# Fitting a nanobody to a bacterial four helix bundle protein

A helical surface poses an awkward chemical problem. Most of its backbone groups already hydrogen bond to one another, and its nonpolar side chains lie among charged and polar ones. A binder must cover the oily parts without leaving the polar parts stripped of water and unpaired. Here the target is a bacterial four helix bundle protein, and the binder is a nanobody.

Target sequence: MGNYKKLDVYNLAHELTINIYKITRCFPDDEKFSLVSQLRRASLSIPTNIAEGSGQLSKVNYIRFLGIARGSSFEVEYLLKLSKDFGYLNEEYYKQLNQQNESILRMLNGLIKSLKG

Starting nanobody: QVQLQESGGGLVQPGGSLRLSCAASGFTSDFYIMSWVRQAPGEGREWVSGIRSNNGRRDYADSVKGRFTIARDNVKNTLYLLMDSLKSDDTAVYYCAKKVFEFISGLLEVRESWGQGTQVTVSS

All structures and binding outcomes here are computed, not measured. Numbering is sequential along each chain, with no antibody scheme. Each step edits the nanobody's parent sequence, meaning the best design so far, and only improvements are carried forward.

## 1. F103W

Q: F103, in the binding loop CDR3, rests against target Y93, Q96 and L97. Does the F103W variant outperform the parent sequence?

A: No, they are predicted to perform alike. W103 keeps these neighbors and reaches target N19, while binder F101 gains packing against target Y93. The larger ring apparently fits but adds little.

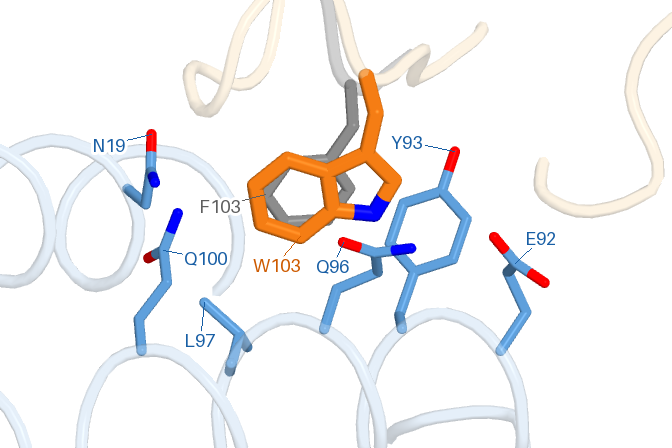
F103W with target N19, E92, Y93, Q96, L97 and Q100; close-ups show the old side chain gray, the new orange and target residues blue. Throughout, dashed lines are the polar contacts of just the one model drawn; the text follows the consensus of the predictions, so the two can differ.

## 2. F103A

Q: Is F103A, which removes that ring from target Y93, Q96 and L97, deleterious to binding?

A: Yes, it is predicted to be deleterious. No reliable bound arrangement emerges, so contacts cannot be read. A methyl group is probably too small to cover this patch.

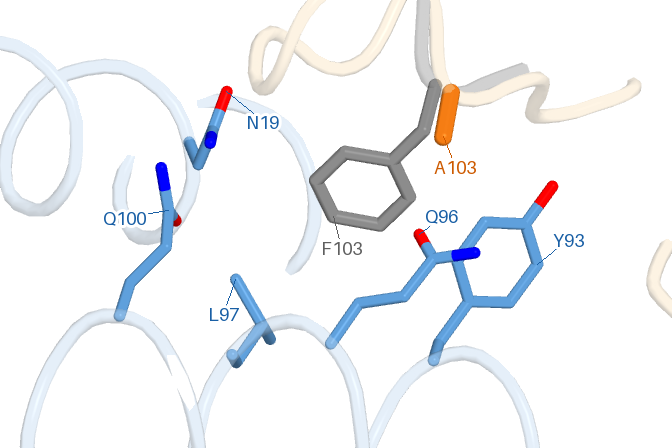
F103A with target N19, Y93, Q96, L97 and Q100.

## 3. F103K

Q: F103K places a long, charged chain where phenylalanine meets target Y93, Q96 and L97. What does it do to affinity?

A: It lowers predicted affinity, and again the nanobody cannot be placed with confidence. Length alone seems insufficient, perhaps because burying a charge here is costly.

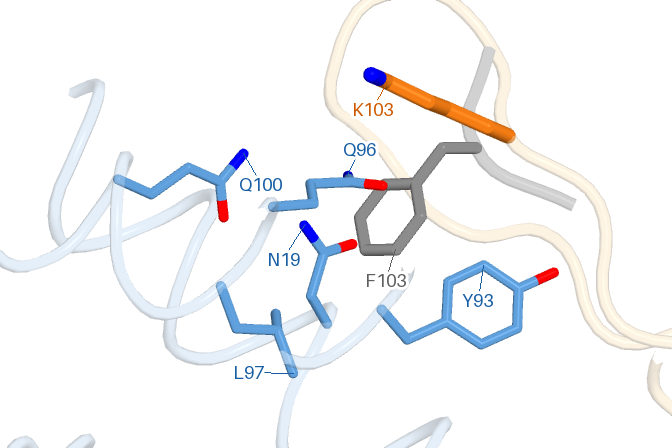
F103K with target N19, Y93, Q96, L97 and Q100.

## 4. E102R

Q: E102 in CDR3 only grazes target Y93. Is the E102R variant worse at binding than the parent sequence?

A: No, it is predicted to be better, and E102R is kept. R102 also just brushes Y93, and binder R57 loses its salt bridge to target D30. These contacts do not explain the gain.

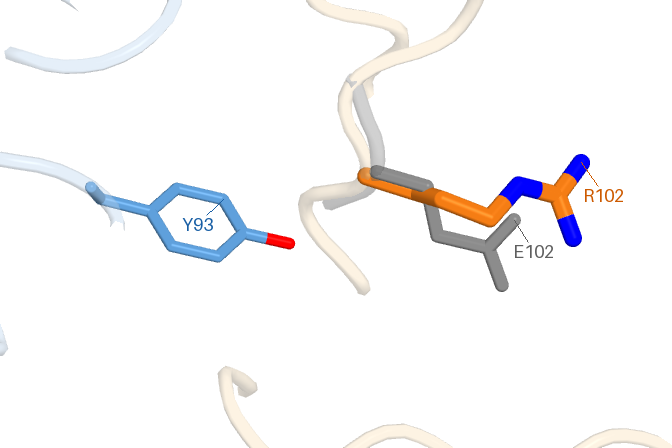
E102R beside target Y93.

## 5. F31V and L107W

Q: F31 in CDR1 touches target I23, C26 and Y93, and L107 in CDR3 touches target E15. Does the variant with F31V and L107W outperform the parent sequence?

A: No, it is predicted to underperform. V31 retains C26 and Y93 but misses I23. W107 contacts target E15 and I18, and its backbone hydrogen bonds to E15. Lost coverage at 31 or added bulk at 107 could be responsible; this step cannot separate them.

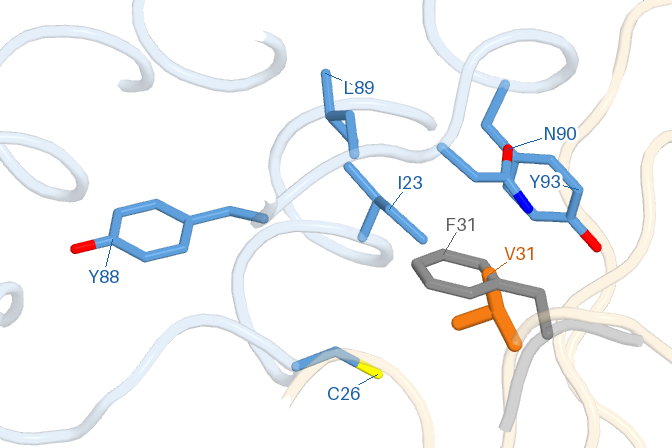
F31V with target I23, C26, Y88, L89, N90 and Y93.

## 6. L108I

Q: L108 in CDR3 lies against target N19, K22, I23 and Y93, and its backbone hydrogen bonds to N19 and K22. Is L108I deleterious to binding?

A: No, it is predicted to be advantageous and joins the parent sequence. I108 keeps the same partners. Nearby, binder F101 gains packing against target R25 and Y93, and binder R102 forms a backbone hydrogen bond to Y93. Branching closer to the backbone may seat the loop better.

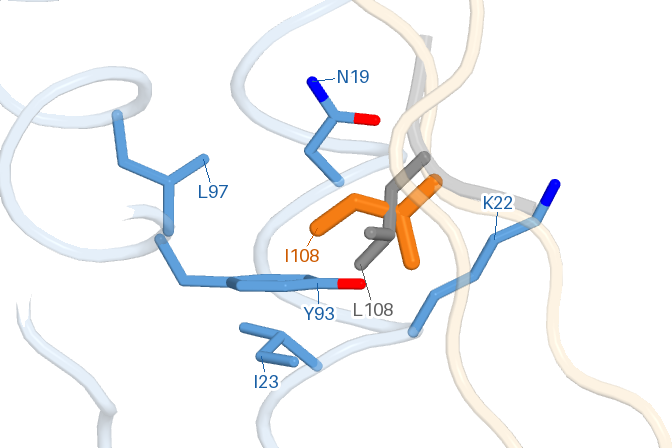
L108I with target N19, K22, I23, Y93 and L97.

## 7. F101Y

Q: F101 in CDR3 contacts target I23, R25 and C26, with a backbone hydrogen bond to Y93. What does F101Y do to affinity?

A: It lowers the computed affinity. Y101 keeps all but the R25 contact. Binder R52 and N54 gain contacts, but binder R57, K99 and F103 lose hydrogen bonds to target F86, R25 and Y93, respectively. Accommodating the hydroxyl may shift the wider interface.

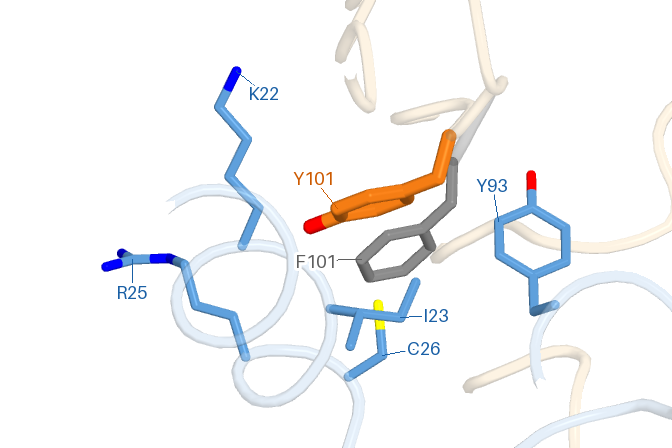
F101Y with target K22, I23, R25, C26 and Y93.

## 8. R57W

Q: R57 in CDR2 hydrogen bonds to the backbone of target F86. Is the R57W variant worse at binding than the parent sequence?

A: Yes, it is predicted to be worse. W57 instead lies against target P28 and D30. Binder R52 gains a salt bridge to target D29, but binder D59 also approaches that negative charge, and binder R52 and K99 lose hydrogen bonds to the target backbone. The new contacts probably fail to repay these costs.

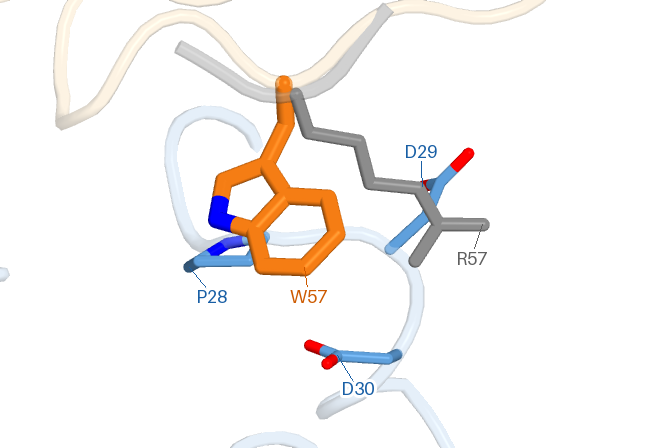
R57W with target P28, D29 and D30, the old binder overlaid on the new pose.

## 9. I33V

Q: I33 in CDR1 touches target C26. Does the I33V variant outperform the parent sequence?

A: Yes, it is predicted to outperform it, so I33V is kept. V33 still touches C26. The smaller side chain may fit more easily, though the contacts reveal no cause.

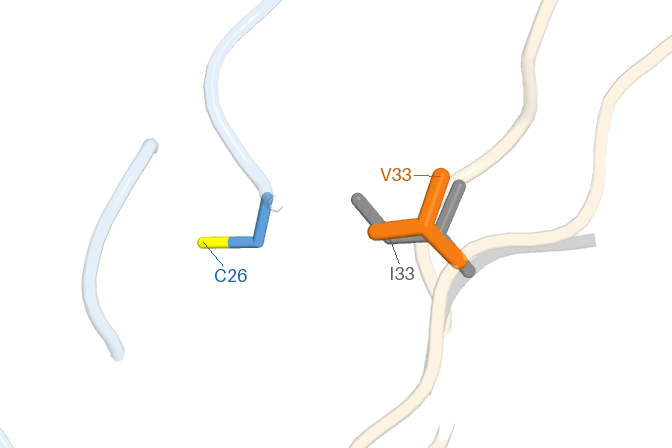
I33V beside target C26.

## 10. F101Y and F103W

Q: Binder F101 meets target I23, R25, C26 and Y93, while binder F103 meets Y93, Q96 and L97. Are F101Y and F103W together deleterious to binding?

A: Yes, the predicted loss is large. Y101 loses R25 and gains a hydrogen bond to the C26 backbone. W103 reaches target N19 but loses its backbone hydrogen bond to Y93. Given step 7, tyrosine probably contributes, and enlarging both rings may strain the loop further.

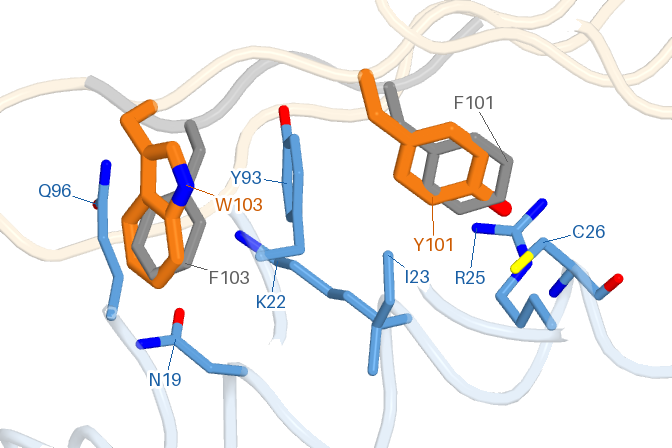
F101Y and F103W with target N19, K22, I23, R25, C26, Y93 and Q96.

## 11. N54D and F103L

Q: N54 in CDR2 touches target N90 and hydrogen bonds to the G87 backbone. Binder F103 rests against target Y93, Q96 and L97. What do N54D and F103L together do to affinity?

A: They raise predicted affinity, and both are kept. D54 hydrogen bonds to N90. L103 contacts target E92, Y93 and Q96, preserving the backbone hydrogen bond to Y93. Binder F31 and F101 lose packing against target I23 and Y93, respectively. Either the new polar pairing or leucine's fit could account for the gain.

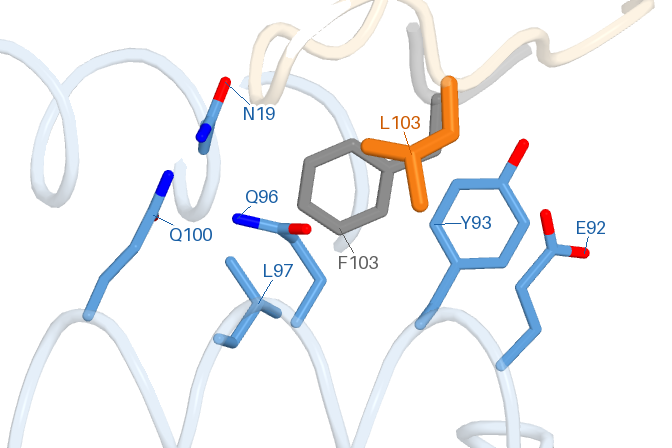
F103L with target N19, E92, Y93, Q96, L97 and Q100.

## 12. F101V

Q: Binder F101 now covers target I23, R25 and C26, with a backbone hydrogen bond to Y93. Is the F101V variant worse at binding than the parent sequence?

A: No, it is predicted to be equivalent, so F101 stays. V101 keeps that bond and packs only against Y93, while binder R52 and R102 lose hydrogen bonds to target C26 and Y93. The ring appears dispensable, which suggests that tyrosine's trouble comes from its hydroxyl.

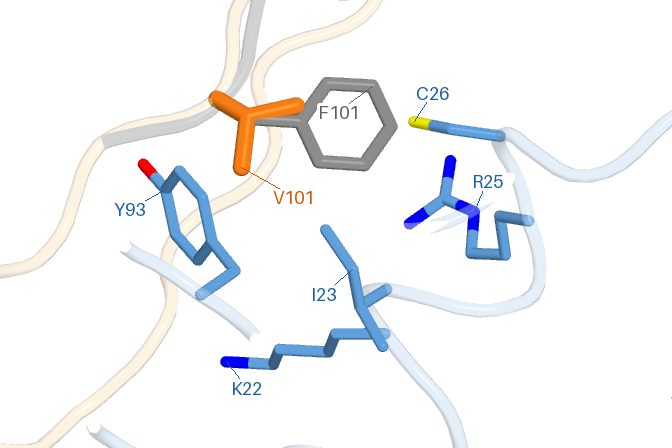
F101V with target K22, I23, R25, C26 and Y93.

## 13. G106A

Q: The backbone of G106 in CDR3 hydrogen bonds to target N19 and Q100. Does the G106A variant outperform the parent sequence?

A: No, their modelled binding is alike, so G106 stays. A106 makes the same bonds, and its methyl group seems neither to help nor to obstruct.

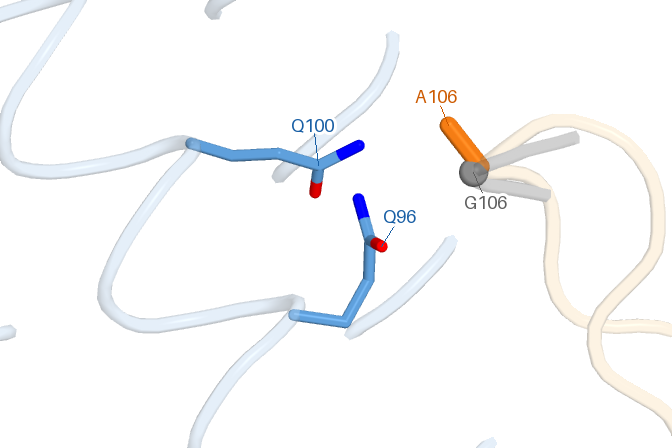
G106A with target Q96 and Q100.

## 14. R52H

Q: R52 in CDR2 leans on target Y88 and hydrogen bonds to the backbones of C26 and Y88. Is R52H deleterious to binding?

A: Yes, it is predicted to be deleterious. H52 touches both residues but hydrogen bonds only to C26. Histidine probably lacks the reach and the spread of donors needed to bridge them.

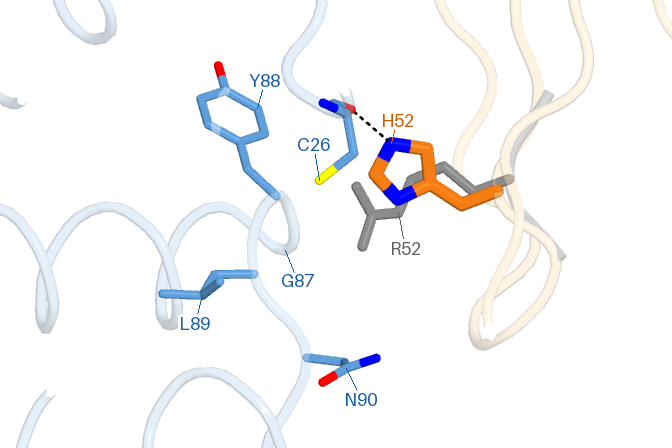
R52H with target C26, G87, Y88, L89 and N90.

## 15. F31Q

Q: F31 in CDR1 now sits against target C26 and Y93. What does F31Q do to affinity?

A: It lowers predicted affinity. Q31 gives up that packing and hydrogen bonds to target N90, while binder D54 loses its own bond to N90. The edit seems to sacrifice nonpolar coverage merely to exchange polar partners.

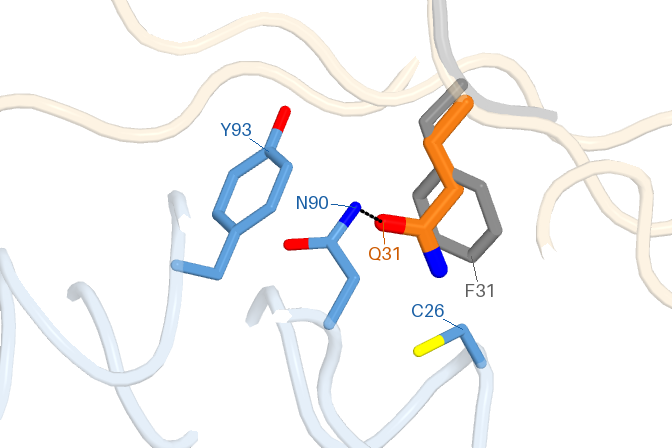
F31Q with target C26, N90 and Y93.

## What this target wants from a binder

The best design carries I33V, N54D, E102R, F103L and L108I. It is predicted to bind far better than the starting nanobody, with a confidently modelled interface.

Final nanobody: QVQLQESGGGLVQPGGSLRLSCAASGFTSDFYVMSWVRQAPGEGREWVSGIRSDNGRRDYADSVKGRFTIARDNVKNTLYLLMDSLKSDDTAVYYCAKKVFRLISGLIEVRESWGQGTQVTVSS

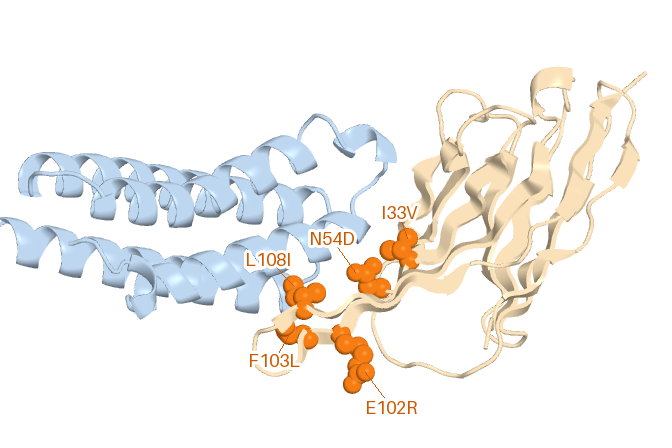
The final complex, with the target pale blue, the binder pale orange and side chains that differ from the start as orange spheres.

The predictions favor nonpolar coverage around target I23, C26 and Y93. On the binder, that means phenylalanine at 31, valine over isoleucine at 33, isoleucine over leucine at 108, and a substantial hydrophobic side chain at 103. Position 101 accepts phenylalanine or valine, and 106 accepts glycine or alanine, perhaps because both hydrogen bond through their backbones.

Along the polar margin, the predictions favor arginine at binder positions 52 and 57, where it reaches the target backbone. They also prefer arginine to glutamate at 102, for unclear reasons. Aspartate at 54 and leucine at 103 are supported only as a pair.

The predictions argue against alanine or lysine at 103, glutamine at 31, histidine at 52, tryptophan at 57, the pairing of F31V with L107W, and tyrosine at 101, especially alongside tryptophan at 103.